# Binder variants against deoxyuridine 5'-triphosphate nucleotidohydrolase

Target sequence: MNNSNSQTIVKVKCLTPTAQIPKYEHPGDSGADLVAITEHTLKPMQWFAISTGISVEVPLGYEIQVRPRSGLASKNGITVLNTPGTIDSGYRGEIKVILLNLGPENFKITPGMKIAQLVIAPVVKGIFQEVDELSWSQRGSKGFGSTGIIDVDG

Starting minibinder sequence: HERKRYRILASALLPLADGKELIILAAEDEDGRRGIRFIVEDPEGNLEVYPFATEERDVWRTYRRILEAAQ

A model of the two together, with the target as the first chain:
Amino acid sequence: MNNSNSQTIVKVKCLTPTAQIPKYEHPGDSGADLVAITEHTLKPMQWFAISTGISVEVPLGYEIQVRPRSGLASKNGITVLNTPGTIDSGYRGEIKVILLNLGPENFKITPGMKIAQLVIAPVVKGIFQEVDELSWSQRGSKGFGSTGIIDVDG
Amino acid sequence: HERKRYRILASALLPLADGKELIILAAEDEDGRRGIRFIVEDPEGNLEVYPFATEERDVWRTYRRILEAAQ
């Protein structure tokens, strides 16, 4: 179902005095800025969970996705691990952003820095239908474990 | 012939243009060396699997090449 209303209320609790409410910078932006409240230096190929100092209440039927900032991703190689779909409607914990440095140089995070973006997305609930066969795909039945051991030839 | 095994430490999925997805695997090989494996999946499920990169320069070069090709 298409929703002609593109806005919904997301309640935000500041967990510390230095936390900042997410803010869209330009009209038409799909994501609102998430702001770091701590300092950390990411070495190449390292990752770390950065505190934002906020928690949110996501309306039923929506989720919040934590996505990389495009400039940080393209220019500095800074991406967000375990994206997308980080926050469902029942989660009330602090939003932490797990940043990974794919770039060749140290990247310093400072308080007040915009480190990621929040995207509000509707959640579609599936109706599961059992079938005898699935459509052909080149991938077949092979999958990748997200945290397990995988075997790769070559 | 010999199959290499990797322990996955963390992962990310990053959408790319034309419905492709970039899968980023932070992993450890059998010798304990950490590295990054990039995989690009197209909408039909075809996979392009990049070599396991343990050097910062190789990780950055591969990442940039993937981004330039897609966006």

The site on the target, an enzyme that hydrolyses dUTP, had two main parts. Its C-terminal segment paired with the first strand of the 71-residue binder through backbone hydrogen bonds at target G148, I150 and V152, with salt bridges at D151 and D153. A largely nonpolar surface, including target P44, M45, W47, L81 and L102, met the binder's sheet and helix.

The structures and binding effects described here may be plausible, but all were computed rather than measured. Each candidate was made from the running best, initially the starting design, and compared with it.

## E56A and W60Y

With E56A and W60Y together in the binder's helix, predicted binding was weaker. E56 had rested against target P44 and M45, and W60 against target N76, G103 and P104. The candidate could not be placed reliably, so its contacts were unknown. Both side chains became smaller and may have covered less surface, but their effects could not be separated.

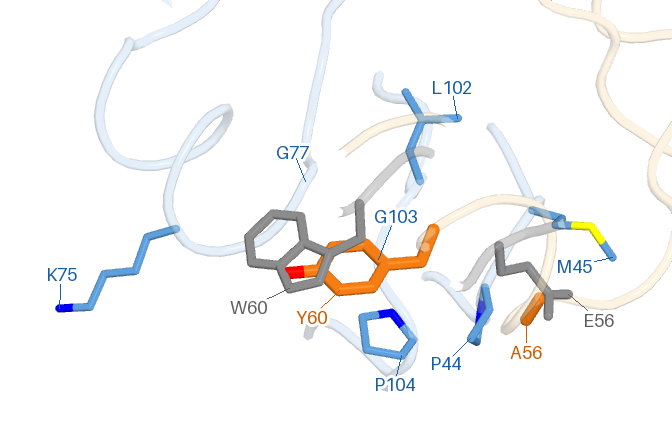
W60Y and E56A, with old side chains gray, new ones orange, and target residues including P44, M45 and P104 blue. Only one of the repeated predictions is pictured each time, with dashes for its possible hydrogen bonds; the text follows the consensus of the predictions, so the two can differ.

## I24W

The replacement I24W, in the binder's third strand, weakened predicted binding. Isoleucine had packed against target L102, whereas the tryptophan candidate had no dependable bound arrangement. The large indole ring was probably too bulky for this space.

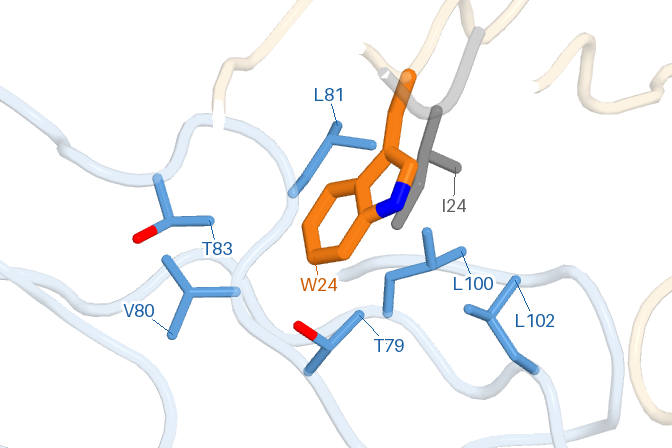
I24W with target L81, L100 and L102.

## L13T

Predicted binding was about the same with L13T, in the binder's second strand. L13 had formed a backbone hydrogen bond with target T83, and threonine kept no persistent contact. Neither that bond nor the leucine side chain appeared essential, and the starting design remained the running best.

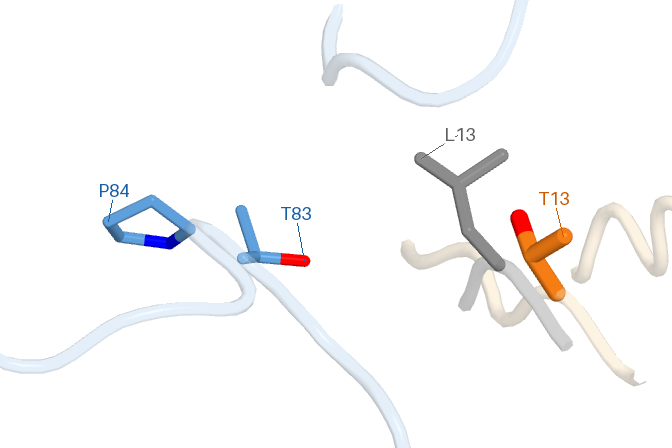
L13T with target T83 and P84.

## L13P and G35S

Combining L13P in the second strand with G35S in the fourth made predicted binding much weaker. Binder L13 had bonded to the backbone of target T83, and G35 had grazed target M45; the new complex was too uncertain to interpret. Since threonine was tolerated at position 13 without a steady bond, loss of that bond seemed an insufficient explanation. Proline may have distorted the strand, or serine may have crowded the space left by glycine.

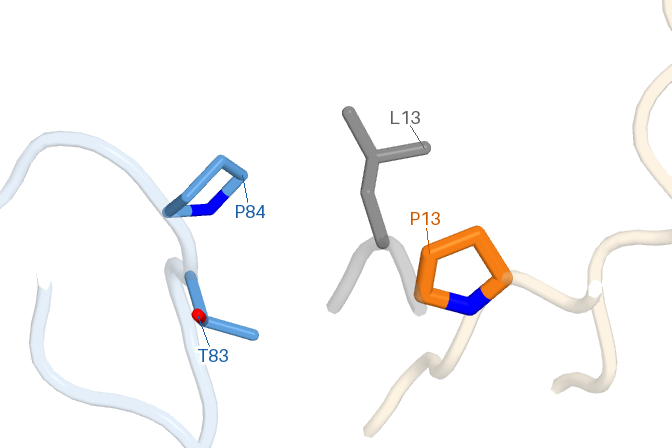
L13P, laid onto the earlier design's pose, with target T83 and P84.

## A12W

A12W, in the binder's second strand, gave much weaker predicted binding. The alanine methyl group had sat against target L81, and no trustworthy placement emerged with tryptophan. A close approach between the chains probably left little room for a large ring.

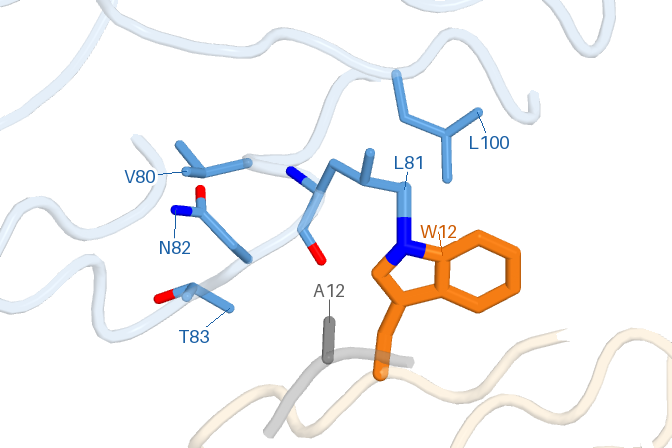
A12W with target V80, L81 and N82.

## E56P

Predicted binding became much stronger with E56P in the binder's helix, and this candidate became the running best. Proline lay against target P44 and M45, just as glutamate had, so the contact partners alone did not explain the gain. A compact nonpolar ring may have suited these hydrophobic neighbours better than a carboxylate. Proline also restricts the backbone and may have steadied the beginning of the helix, where it is often well accommodated.

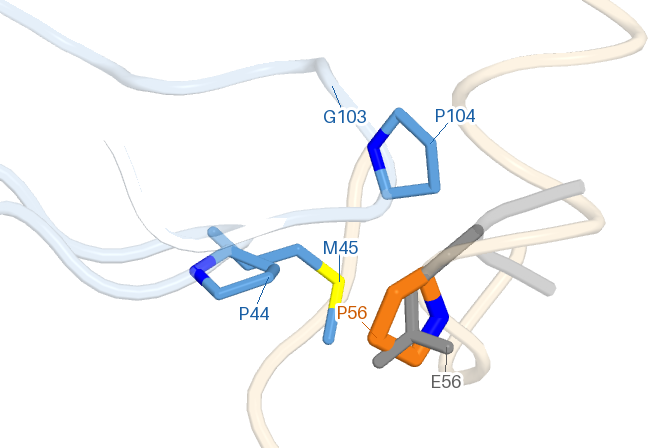
E56P with target P44, M45, G103 and P104.

## R57K

Added to the design carrying P56, the helix replacement R57K left predicted binding essentially unchanged. Neither residue engaged the target consistently, and the positive charge was conserved. R57 was retained.

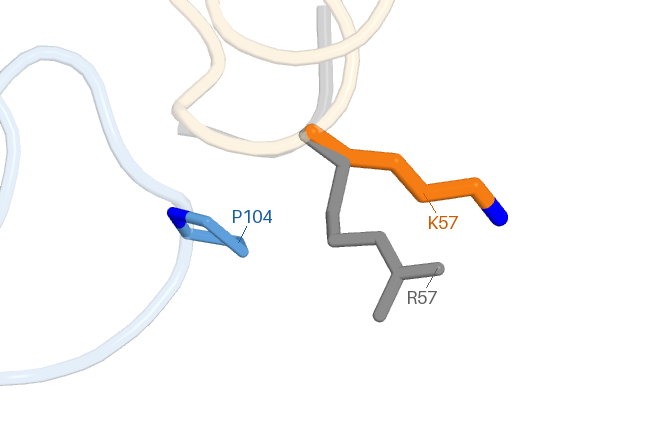
R57K with target P104.

## E2V and R34K

E2V, near the binder's N terminus, and R34K, in its fourth strand, together made no appreciable difference to predicted binding. Position 2 had no lasting target contact in either form. R34 had brushed target M45 and W47, while lysine brushed only M45. Both side chains appeared peripheral, and neither replacement was kept.

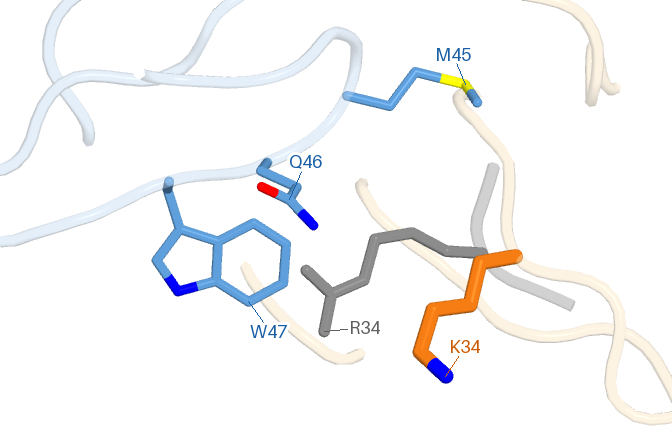
R34K with target M45, Q46 and W47.

## T54I

With T54I, in the loop before the binder's helix, predicted binding was much weaker. Threonine and isoleucine each made only marginal contact with target M45, which left the loss unexplained. One possibility was that the threonine hydroxyl helped organise the loop and position the helix.

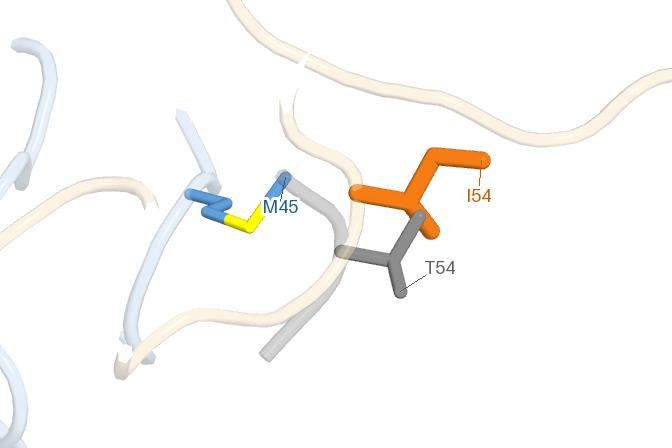
T54I with target M45.

## F38I

The fourth-strand replacement F38I left predicted binding about level and was not adopted. Phenylalanine had packed against target L102, which isoleucine did not reliably reach. Binder I39 also lost its packing against target F144, and binder E41 its salt bridge to target R139. These interactions seemed dispensable in this setting.

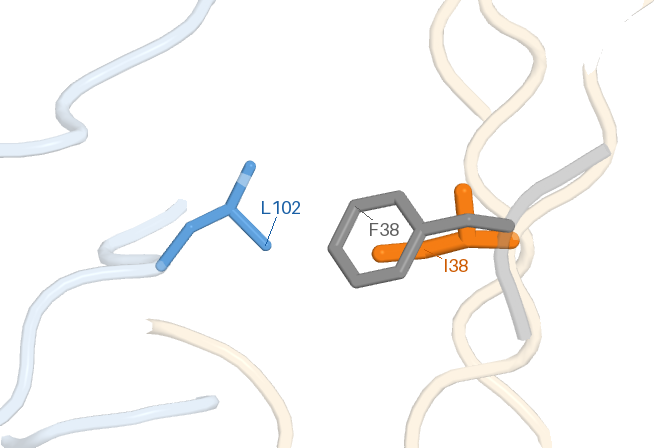
F38I with target L102.

## V59I

V59I, in the binder's helix, weakened predicted binding sharply. Valine had touched both M45 and L102 of the target, while isoleucine retained only M45. The extra methylene group may have disturbed a close fit between the helix and this surface, which would explain how so conservative a replacement had a large effect.

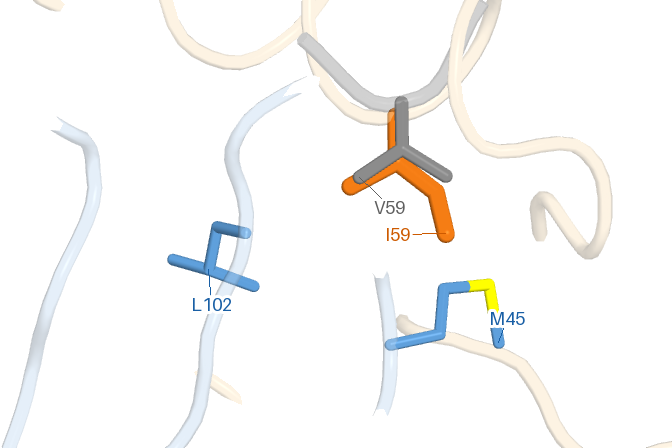
V59I with target M45 and L102.

## A12E

Much weaker predicted binding followed A12E in the second strand. Alanine had nestled against target L81, but the glutamate candidate's position on the target was uncertain. Burying a charge beside leucine would be costly. Taken with A12W, the result suggested that this position needed a small side chain, since aromatic and charged bulk both fared badly.

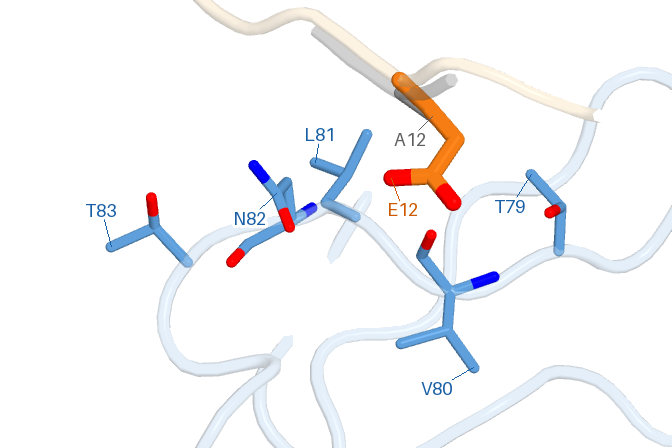
A12E with target V80, L81, N82 and T83.

## S11L

Predicted binding held steady with S11L, in the loop before the binder's second strand. Serine and leucine both formed a backbone hydrogen bond with target N82. An interaction made through the main chain plausibly allowed this freedom in the side chain. S11 stayed in the running best.

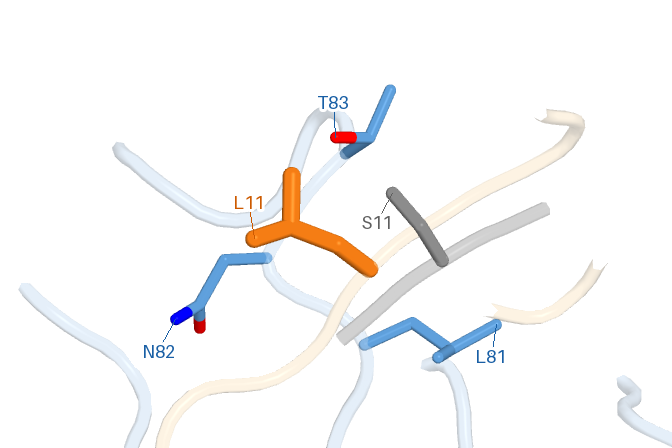
S11L with target L81, N82 and T83.

## R37L

R37L, in the binder's fourth strand, made predicted binding stronger and joined P56 in the running best. Like arginine, leucine only skimmed target V152. Elsewhere, binder Y6 gained packing against V152, while binder I39 lost contact with target F144. The benefit may therefore have been indirect, with a shorter side chain letting the target's C-terminal strand settle against the binder.

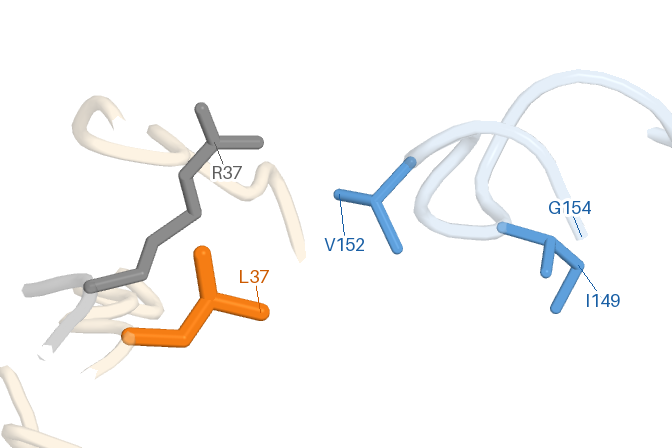
R37L with target I149, V152 and G154.

## A26Y and P56V

A candidate carrying A26Y in the third strand and P56V in the helix had weaker predicted binding and was set aside. Tyrosine kept alanine's contact with target W47. Valine still met target P44 but exchanged M45 for P104.

Packing shifted more widely as well. Binder I8, I36 and I39 gained contacts with target T147, M45 and F144, respectively, while binder R3, L9 and F38 lost packing against target D151, W47 and L102. Tyrosine's bulk, the loss of proline's rigidity, or both could have been responsible.

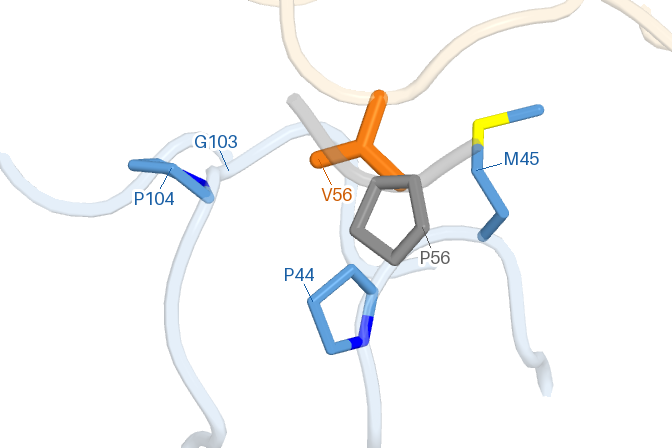
P56V with target P44, M45, G103 and P104.

## K4R

With K4R in the binder's first strand, predicted binding was much as before. The backbone hydrogen bond to target V152 persisted, as did the positive charge. Binder S11 gained a hydrogen bond to target N82 and binder I39 regained target F144, without evident benefit. K4 was retained.

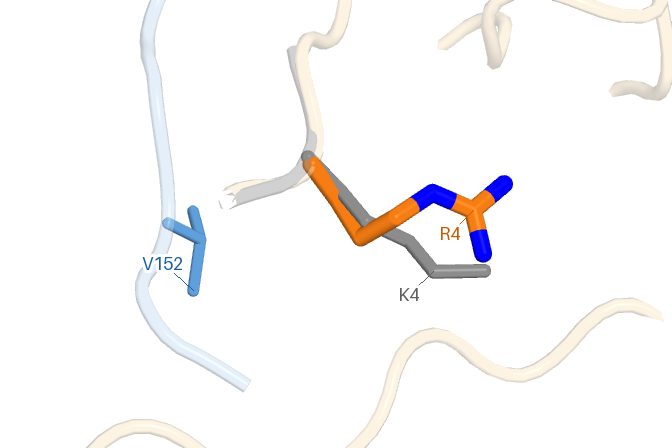
K4R with target V152, the old binder laid onto the new pose.

## A26P and L37K

Together, A26P in the third strand and L37K in the fourth gave stronger predicted binding, and both were carried forward. Proline preserved alanine's packing against target W47 and also reached L100. Where leucine had scarcely met target V152, lysine packed against it and hydrogen-bonded to the backbone of target D153 and G154. Binder R3 exchanged its packing against target D151 for a hydrogen bond to that residue's backbone and gained contact with V152, while binder K4 came against target G154.

Proline may have filled the nonpolar surface more fully, and lysine offered both an aliphatic stem for valine and an amino group for backbone oxygens. Neither replacement was tested alone, so the gain could be assigned only to the pair.

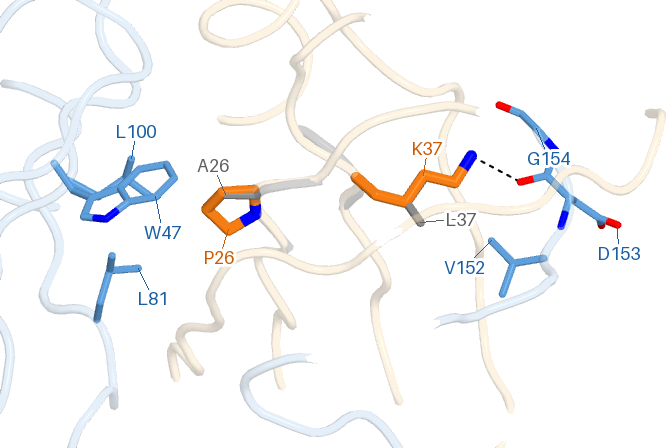
A26P and L37K with target W47, L100, V152, D153 and G154, the old binder laid onto the new pose.

## The design carrying A26P, R37K and E56P

Overall best sequence: HERKRYRILASALLPLADGKELIILPAEDEDGRRGIKFIVEDPEGNLEVYPFATEPRDVWRTYRRILEAAQ

This design differed from the start by A26P, R37K and E56P. Its predicted binding was much stronger, and its interface was modelled with confidence.

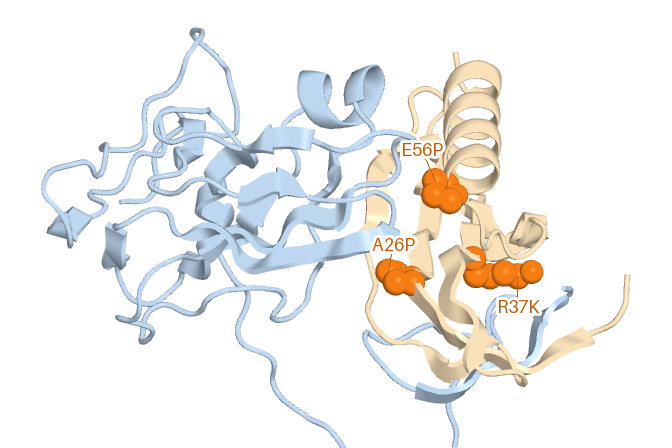
The whole final complex, with the target pale blue, the binder pale orange, and the side chains changed by A26P, R37K and E56P as orange spheres.

## What the predictions favored

The best design paired its first strand with the target's C-terminal strand through the backbones of binder K4, Y6 and I8, while binder R3 and R5 supplied positive charges for target D153 and D151. Nonpolar and aromatic residues covered the other part of the site: binder I24, I36, V59 and Y63 gathered around target L102, and binder W60 lay against target P104. Several of these positions were never varied, so their roles rested on the modelled contacts alone.

The clearest preference was for proline at binder position 56, against target P44 and M45. The predictions also favored proline at 26, beside target W47 and L100, in combination with lysine at 37 reaching the target's terminal backbone. They supported keeping a small alanine at 12, isoleucine at 24, a polar threonine at 54 and a compact valine at 59.

The changes to avoid, by these predictions, were added bulk at binder positions 12, 24 and 59, glutamate at 12 and isoleucine at 54, along with the pairs E56A with W60Y, L13P with G35S, and A26Y with P56V. Positions 2, 4, 11, 34, 38 and 57 tolerated the replacements tried, as 13 tolerated threonine, without predicted gain. Overall, this target appeared to favor closely fitted side chains over larger hydrophobic ones.